Scientist: The target is a phage-related protein from Legionella, with this sequence: MYLRKILTAVFYRKPNGIEPVRAWLKLLSKSDKKIIGEDIREVEYHWPIGMPKVKYLDKKLWEVRSDVTENKTARIFFTTDKNNMILLHGLFKKSRKTPPKDLEIAHERKDNALKSGGG

The starting nanobody, numbered sequentially along its chain, is: EVQLVESGGGLVQPGGSLRLSCVGSGRSLSDYSLGWYRQAPGQEPEFLARIFRSGSSFYADSVKGRFTISRDLAKSTVYLQMDYLKPEDTAVYYCNAFDASTSSTAWGQGTQVTVSS

This is the structural model for those sequences.
Amino acid sequence: MYLRKILTAVFYRKPNGIEPVRAWLKLLSKSDKKIIGEDIREVEYHWPIGMPKVKYLDKKLWEVRSDVTENKTARIFFTTDKNNMILLHGLFKKSRKTPPKDLEIAHERKDNALKSGGG
Amino acid sequence: EVQLVESGGGLVQPGGSLRLSCVGSGRSLSDYSLGWYRQAPGQEPEFLARIFRSGSSFYADSVKGRFTISRDLAKSTVYLQMDYLKPEDTAVYYCNAFDASTSSTAWGQGTQVTVSS
Repeated sequence: MYLRKILTAVFYRKPNGIEPVRAWLKLLSKSDKKIIGEDIREVEYHWPIGMPKVKYLDKKLWEVRSDVTENKTARIFFTTDKNNMILLHGLFKKSRKTPPKDLEIAHERKDNALKSGGG
Repeated sequence: EVQLVESGGGLVQPGGSLRLSCVGSGRSLSDYSLGWYRQAPGQEPEFLARIFRSGSSFYADSVKGRFTISRDLAKSTVYLQMDYLKPEDTAVYYCNAFDASTSSTAWGQGTQVTVSS
């Protein structure tokens, strides 16, 4: 009996070449990046998974939640396409609700990623 | 490397309960997410439950509400409480440890559970 990677995390890339989640992660402390990376790795190997680690949002949009240092919760929005976990948008939790702007950004990037990737 | 040993399997009647234990040695279980899987003869392996390093848990739909994963890190043990057992729960049950930092895994040898009317 063997565990194999179910998904491979990849960064969404804008037409201008910027990868927003990669850029956002570079702003974080080493400790916070490590925690987030390990949670992404859990999703890669154990997909599909749900609450409380991963929340389904709508129309092939999910978020992975990481309790990082300083009592912060990181949220990274993603979609799946074949074996890819496409990382779309990252933010820290400011309230129980996701701000409408962040949801709009995540959905827009999801639609762009799935058109280009054939899905 | 962590080493895992399952115990607590056996014969139980339908509707009964059983508690499986998995003892880890060699490395702290706090470094791992911990899971339970099963495999019945002639079937593919099936994921049942996982407890992440944060302490949160996730269950397969087939066992949600009947099975409970838990851990006691001081005793280096992960548990699977199985309630309302059915004949289709008959399988070999395996404990799993996953290190998300290295992607390494460890498995126990398995313990047989037989639910027979």

Every structure here is computed, and every verdict on binding comes from a prediction rather than a measurement.

The first replacement is S56V in the binder's CDR2 loop, where Ser56 rests against the target's Pro52. Is that a predicted gain, a loss or neutral for binding?

Colleague: A gain, so this variant becomes the baseline. Val56 still lies against Pro52, and the binder's Phe52 now meets the target's Ile49. A nonpolar valine probably suits the proline ring better than a serine hydroxyl does.

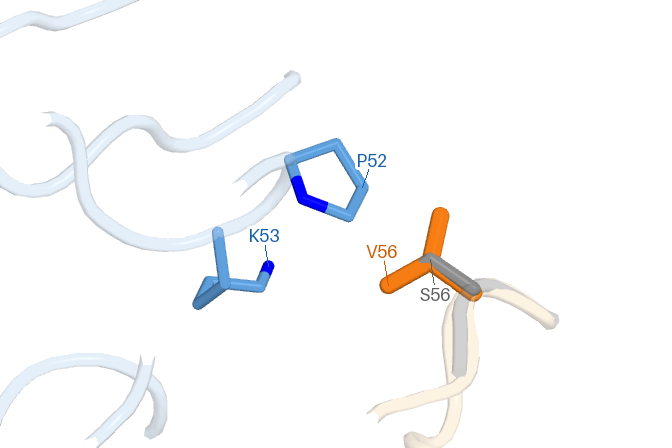
S56V beside target Pro52 and Lys53, with the old side chain gray, the new one orange and target residues blue. Dashes in these pictures mark polar contacts in a single prediction; the description keeps to bonds found in a majority of the models.

Scientist: The binder's Phe98, in CDR3, lies against Arg41, Glu42, Tyr45 and His46 on a target helix. Does the F98L variant retain less predicted affinity than the baseline?

Colleague: Yes, far less, so Phe98 stays. No reliable bound arrangement emerges, which leaves no new contacts to describe. Leucine is also hydrophobic, so the size and flat face of the ring are probably what this patch needs.

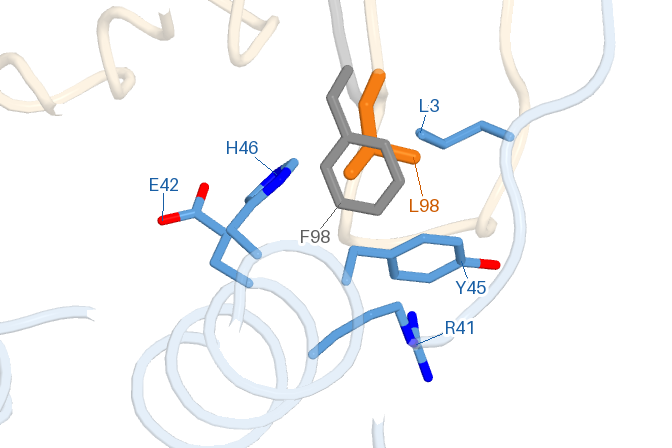
F98L among target Leu3, Arg41, Glu42, Tyr45 and His46.

Scientist: V56S/S57A/F98L changes that same phenylalanine, along with the binder's Val56, which contacts target Pro52, and Ser57, which only grazes it. How is this variant predicted to bind compared with the baseline?

Colleague: Much more weakly, and it is set aside. Its placement on the target is uncertain. F98L was damaging alone and could account for this, while V56S also undoes the earlier gain. The effect of S57A cannot be separated here.

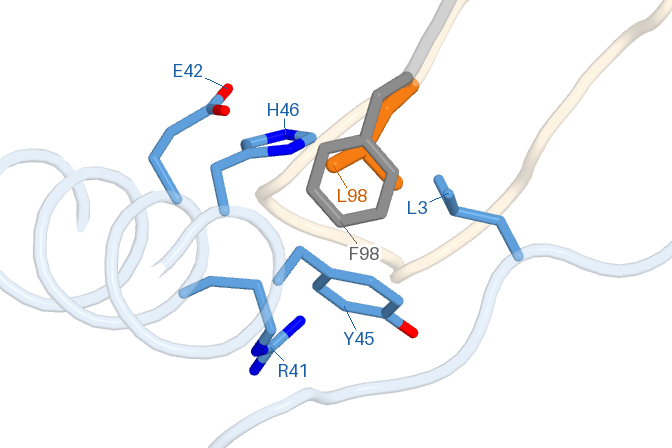
The F98L replacement of this variant, with target Leu3, Arg41, Glu42, Tyr45 and His46.

Scientist: The binder's Arg53, in CDR2, packs against target Glu38 and forms a salt bridge with it, but also sits near the target's positive Lys34. Does R53L favor or disfavor binding in the prediction?

Colleague: It disfavors binding, so arginine is kept. Leu53 merely brushes target Glu42. Removing the charge ends any repulsion from Lys34, but the lost pairing and packing with Glu38 seem to matter more.

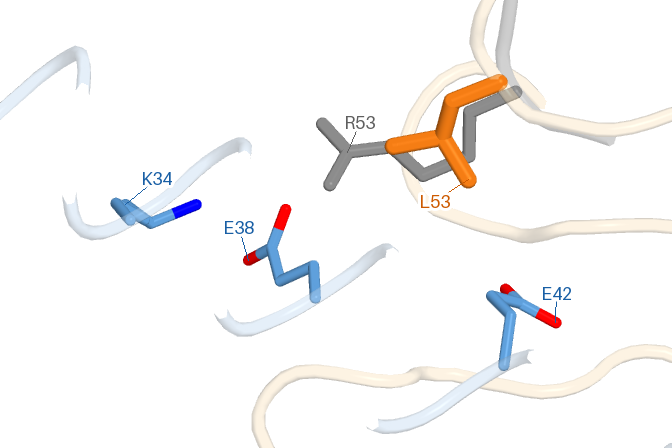
R53L with target Lys34, Glu38 and Glu42.

Scientist: Also in CDR2, Arg50 leans on the target's His46 and hydrogen-bonds to it. How would you describe the expected impact of R50P on binding?

Colleague: Strongly negative, most likely, and the baseline stands. The variant has no dependable docked position. Proline cannot supply arginine's hydrogen bond or reach, and its constrained backbone may also distort the start of CDR2.

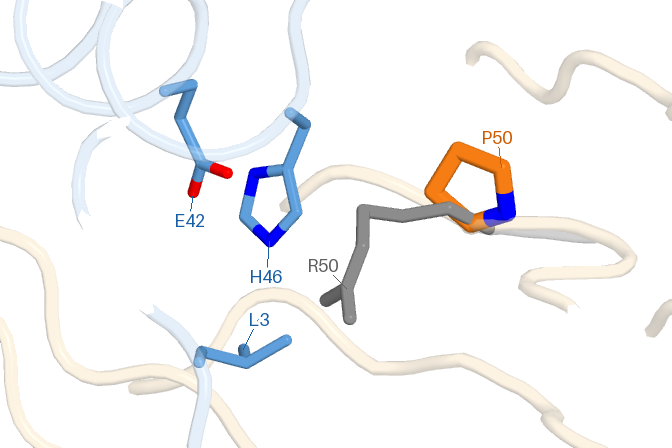
R50P laid onto the baseline's pose, near target Leu3, Glu42 and His46.

Scientist: Ser54 in CDR2 makes only glancing contact with the target's Lys53. Does S54Y reduce the binder's predicted hold?

Colleague: Yes, the hold is reduced, so serine remains. Tyr54 does pack against Lys53. Elsewhere, binder Phe98 reaches target Leu3 and binder Ser101 gains a backbone hydrogen bond to target Arg41, while binder Ala100 stops packing against that arginine. These contacts do not clearly explain the loss.

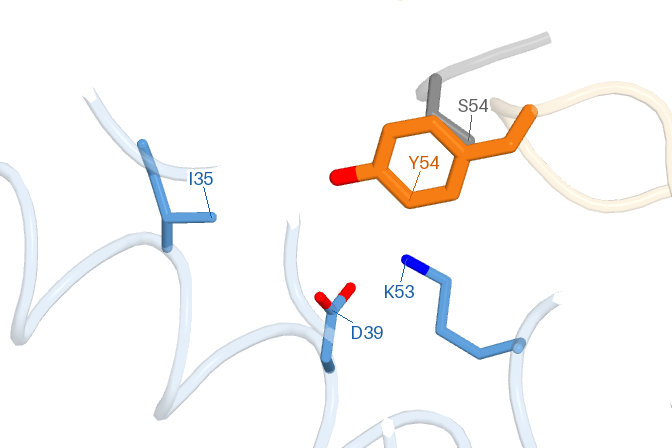
S54Y with target Ile35, Asp39 and Lys53.

Scientist: R53H/A100H/T102Y replaces the arginine paired with target Glu38 and two CDR3 residues. Ala100 nestles against target Glu38, Arg41 and Glu42, with a backbone hydrogen bond to Arg41, which the binder's Thr102 just skims. Is the prediction a gain, a loss or neutral?

Colleague: A large loss, and none of these is kept. No trustworthy complex is predicted. Histidine may be too bulky for the alanine's space, and the salt bridge is probably lost, but the blame cannot be assigned to one replacement.

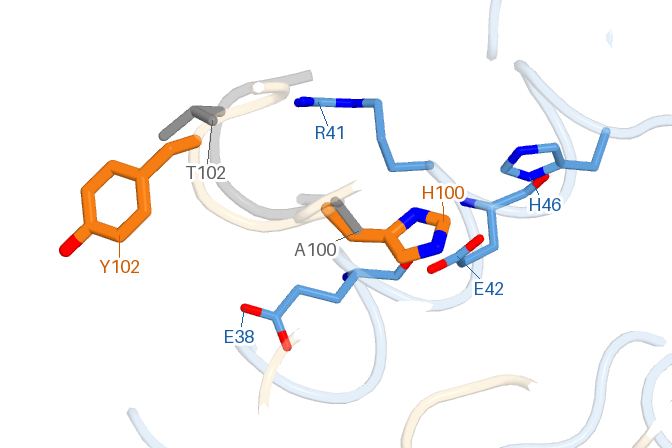
A100H and T102Y laid onto the baseline's pose, with target Glu38, Arg41, Glu42 and His46.

Scientist: Take S57A alone, at the CDR2 serine that hardly reaches target Pro52. Does this variant retain less predicted affinity than the baseline?

Colleague: No, it retains about the same, and the baseline keeps its serine. Ala57 has only faint contact with target Met51 and Pro52. This position appears peripheral enough for either small side chain to serve.

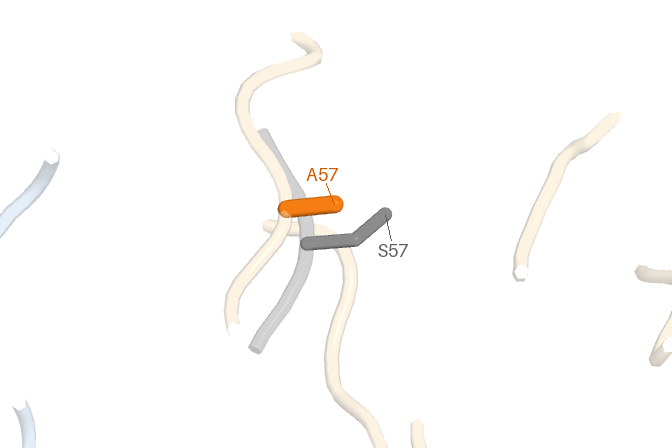
S57A, with no target residue close enough to be drawn.

Scientist: F58I/S101N/T102D spans two binder loops. In CDR2, Phe58 covers target Pro48, Ile49 and Gly50. In CDR3, Ser101 sits against target Glu38, and Thr102 grazes target Arg41. How does the modelled binding compare with the baseline's?

Colleague: It is much tighter, so all three join S56V in a new baseline. Asn101 keeps the packing against Glu38 and hydrogen-bonds to both target Lys34 and Glu38. Ile58 packs only against Ile49, and Asp102 still scarcely meets Arg41. The binder's Phe98 gains target Leu3, while its Phe52 loses Ile49.

An amide can both donate and accept hydrogen bonds, which plausibly suits neighboring acidic and basic residues. Still, the replacements come together, so none can take the credit alone.

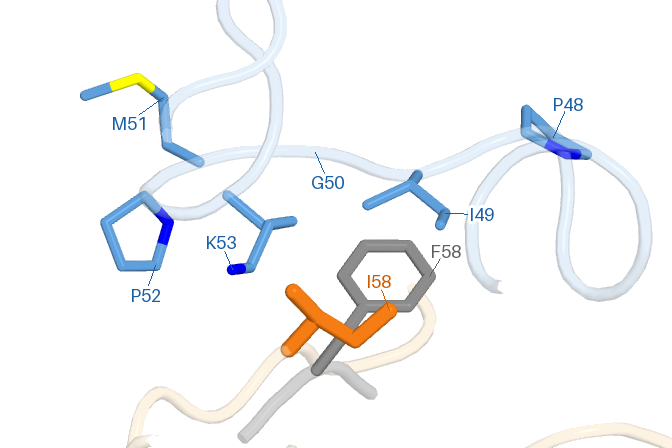
F58I beside the target stretch from Pro48 to Lys53.

Scientist: R50E/N96S/N101R alters the binder's Arg50, bonded to target His46, its Asn101, bonded to target Lys34 and Glu38, and its Asn96, a CDR3 residue lightly touching target Leu3. Is that expected to favor or disfavor binding?

Colleague: It strongly disfavors binding and is dropped. The prediction settles on no credible pose. Reversing the charge at position 50 may disrupt the His46 contact, and arginine at 101 could be repelled by Lys34 despite the nearby Glu38.

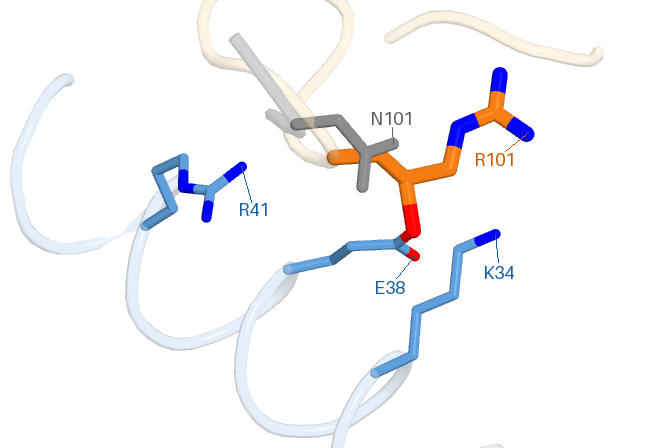
N101R with target Lys34, Glu38 and Arg41.

Scientist: In S33M/I58V/F98L, the CDR1 residue being replaced, Ser33, hydrogen-bonds to target Glu42. The binder's Ile58 contacts target Ile49, and its Phe98 spans the target helix and Leu3. What is the predicted impact?

Colleague: Very negative, most likely, so the baseline is unchanged. The bound geometry is too uncertain to read. F98L is the familiar suspect, though methionine also removes the hydroxyl that bonds to Glu42 and demands more room.

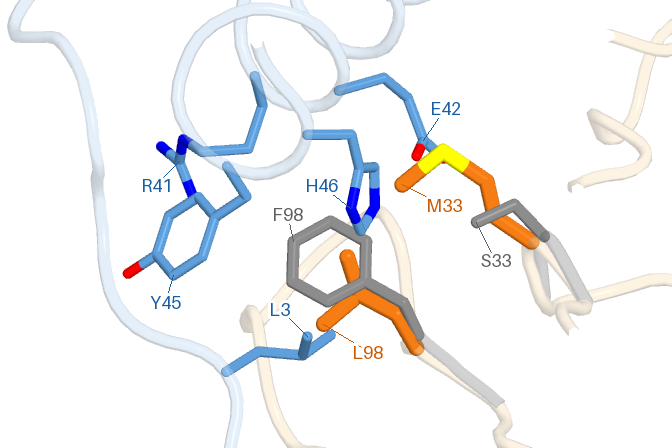
F98L and S33M laid onto the baseline's pose, with target Leu3, Arg41, Glu42, Tyr45 and His46.

Scientist: R50G/I58L/F98Y changes the binder's contacts with target His46, Ile49 and the patch around Tyr45, respectively. Does it reduce the computed hold?

Colleague: Yes, greatly, and it is not carried forward. No convincing placement is found. Glycine removes the whole side chain that engages His46, and tyrosine's added hydroxyl may fit poorly. With Arg50 gone too, this does not tell us whether tyrosine alone would be tolerated.

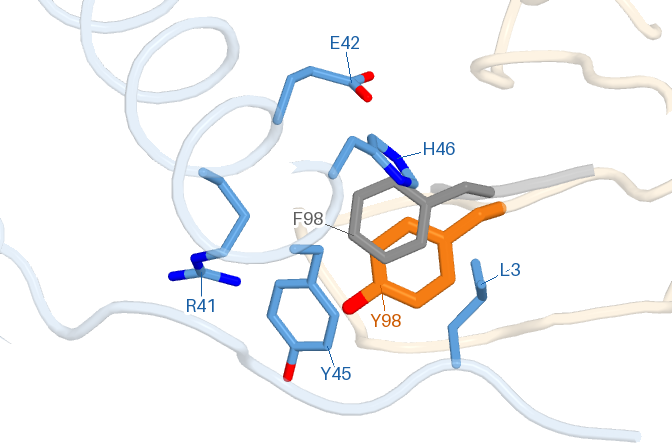
F98Y among target Leu3, Arg41, Glu42, Tyr45 and His46.

Scientist: Consider V56E/I58L/N101Q. In the baseline, binder Val56 rests on target Pro52 and Lys53, Ile58 on target Ile49, and Asn101 bonds to target Lys34 and Glu38. Would you label it a predicted gain, a loss or neutral?

Colleague: A large loss, so the baseline holds. Glu56 keeps Pro52 and forms a salt bridge with Lys53, and Leu58 keeps Ile49. Gln101 packs against Lys34 and Glu38 without hydrogen-bonding to them, though it gains a backbone bond to target Arg41. The binder's Phe52 trades Lys53 for Ile49, and its Arg53 is no longer close to Lys34.

Perhaps the longer amide overshoots its partners, or a charge at 56 sits poorly against proline. Either way, the new salt bridge does not rescue the combination.

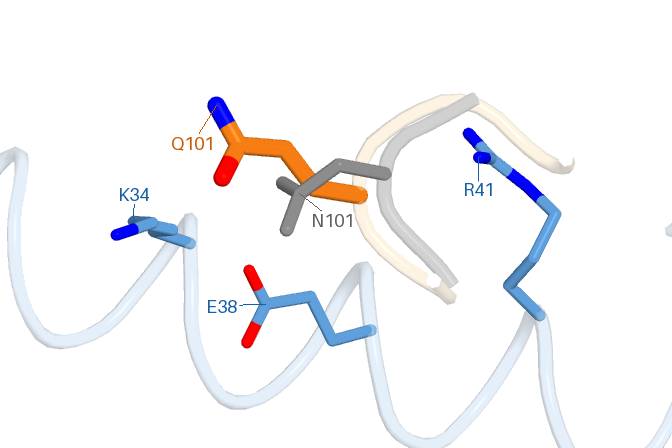
N101Q with target Lys34, Glu38 and Arg41.

Scientist: S57I/F98K/A100N changes the binder's Ser57, at the fringe of target Met51 and Pro52, plus its Phe98 and Ala100, both against the target helix at Arg41 and Glu42. Does the variant retain less predicted affinity?

Colleague: Yes, far less, and it is discarded. The binder cannot be placed with confidence. Lysine might seem a partner for Glu42, but it lacks the ring's broad surface and would lie near Arg41. Asparagine may also crowd the alanine's site.

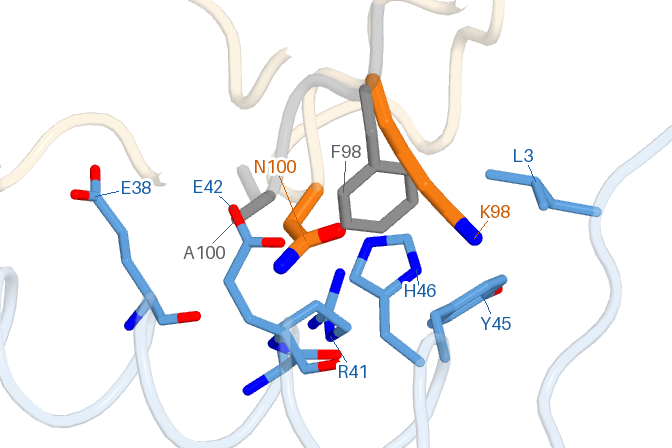
A100N and F98K laid onto the baseline's pose, with target residues including Glu38, Arg41, Glu42 and Tyr45.

Scientist: S33L/I58T/F98A replaces the serine bonded to target Glu42, the isoleucine on target Ile49 and the phenylalanine on the target helix. How is it expected to bind relative to the baseline?

Colleague: Far more weakly, so nothing is adopted. Without a reliable complex, the reasons are inferred. Alanine probably leaves a gap where the ring lay, leucine cannot make serine's side-chain hydrogen bond, and threonine offers Ile49 less nonpolar surface.

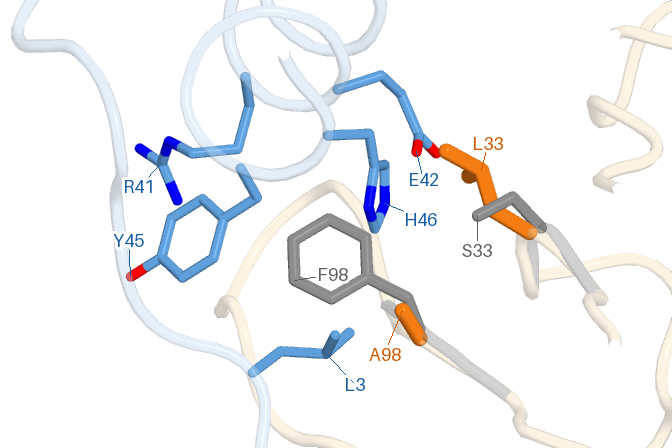
F98A and S33L laid onto the baseline's pose, with target Leu3, Arg41, Glu42, Tyr45 and His46.

Scientist: F52V/F98V/N101D involves Phe52 in CDR2, which lies against target Glu42 and Lys53, along with binder Phe98 on the helix and binder Asn101 at target Lys34 and Glu38. Does it favor or disfavor predicted binding?

Colleague: It disfavors it heavily, and the baseline stays. How this variant would dock is unresolved. Both rings shrink to valine, probably sacrificing packing, and aspartate puts a negative charge beside Glu38 where the amide could donate a hydrogen bond.

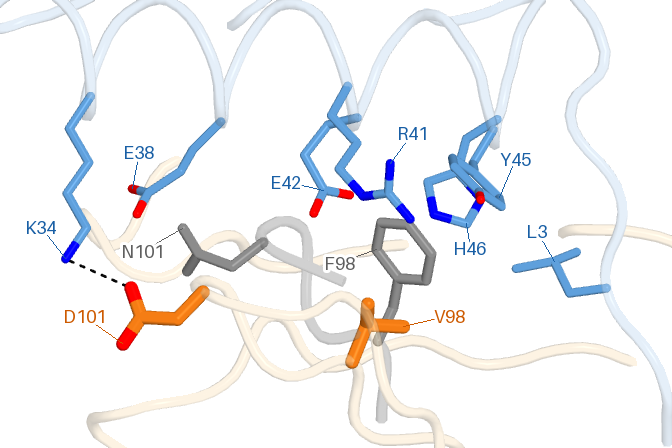
F98V and N101D with target residues including Lys34, Glu38, Glu42 and Tyr45.

Scientist: S33K changes only the CDR1 serine that hydrogen-bonds to target Glu42. How would you describe its computed impact on binding?

Colleague: Strongly negative, most likely, so serine stays. Lys33 forms a salt bridge with Glu42, but the binder shifts. Its framework Tyr37 picks up target Met1 and His46, while its Arg50 stops packing against His46, its Phe98 leaves target Leu3 and its Arg53 moves away from target Lys34. The long side chain seems to fit only by displacing the surrounding interface.

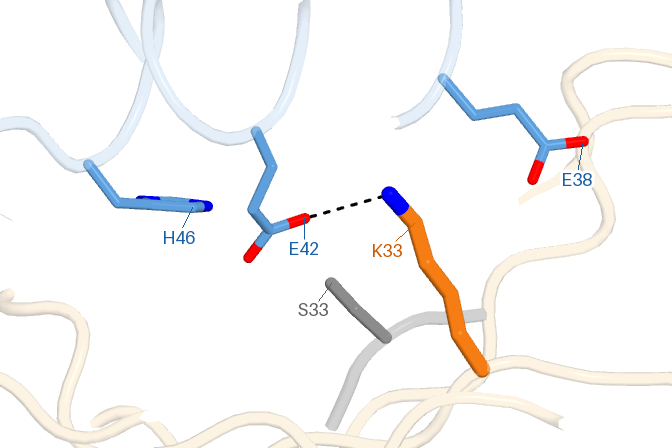
S33K with target Glu38, Glu42 and His46.

Scientist: Which design comes out best overall?

Colleague: The one carrying S56V/F58I/S101N/T102D, which has a confidently modelled interface and is predicted to bind far better than the start. Its sequence is: EVQLVESGGGLVQPGGSLRLSCVGSGRSLSDYSLGWYRQAPGQEPEFLARIFRSGVSIYADSVKGRFTISRDLAKSTVYLQMDYLKPEDTAVYYCNAFDANDSSTAWGQGTQVTVSS

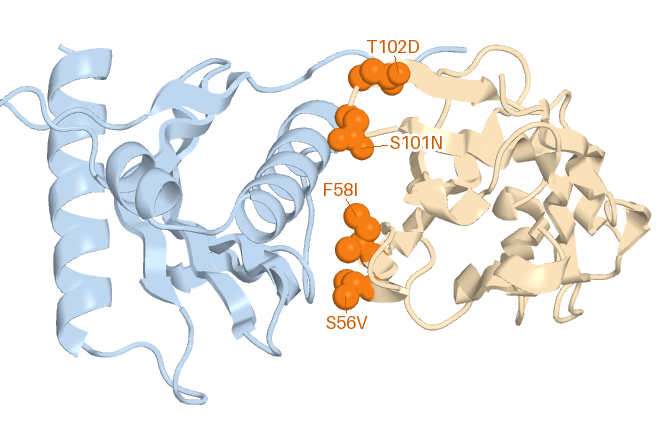
The whole final complex, with the target pale blue, the binder pale orange and side chains that differ from the start as orange spheres.

Scientist: What does this target want from a binder?

Colleague: Against the target helix, the predictions favor a broad phenylalanine ring at binder position 98, arginine at 50 for target His46, arginine at 53 for target Glu38, and a small hydrogen-bonding serine at 33 for target Glu42. Each is supported by a single replacement that fares worse. Nonpolar valine at 56 is favored over serine beside the target's Pro52.

They also favor the binder's Ile58, Asn101 and Asp102 as a set, with isoleucine on target Ile49 and the short amide linking target Lys34 and Glu38. Its small Ala100 and aromatic Phe52 look worth keeping, though they change only in combinations. Framework Tyr37, Pro45, Tyr94 and Trp107 cover the target's Met1 and Leu3, but no variant probes them.

The predictions argue against shrinking the ring at 98, removing either arginine, or adding bulk at 33 or 54. They also caution against chasing salt bridges, since a new charge pair can appear in a variant whose overall fit is much poorer.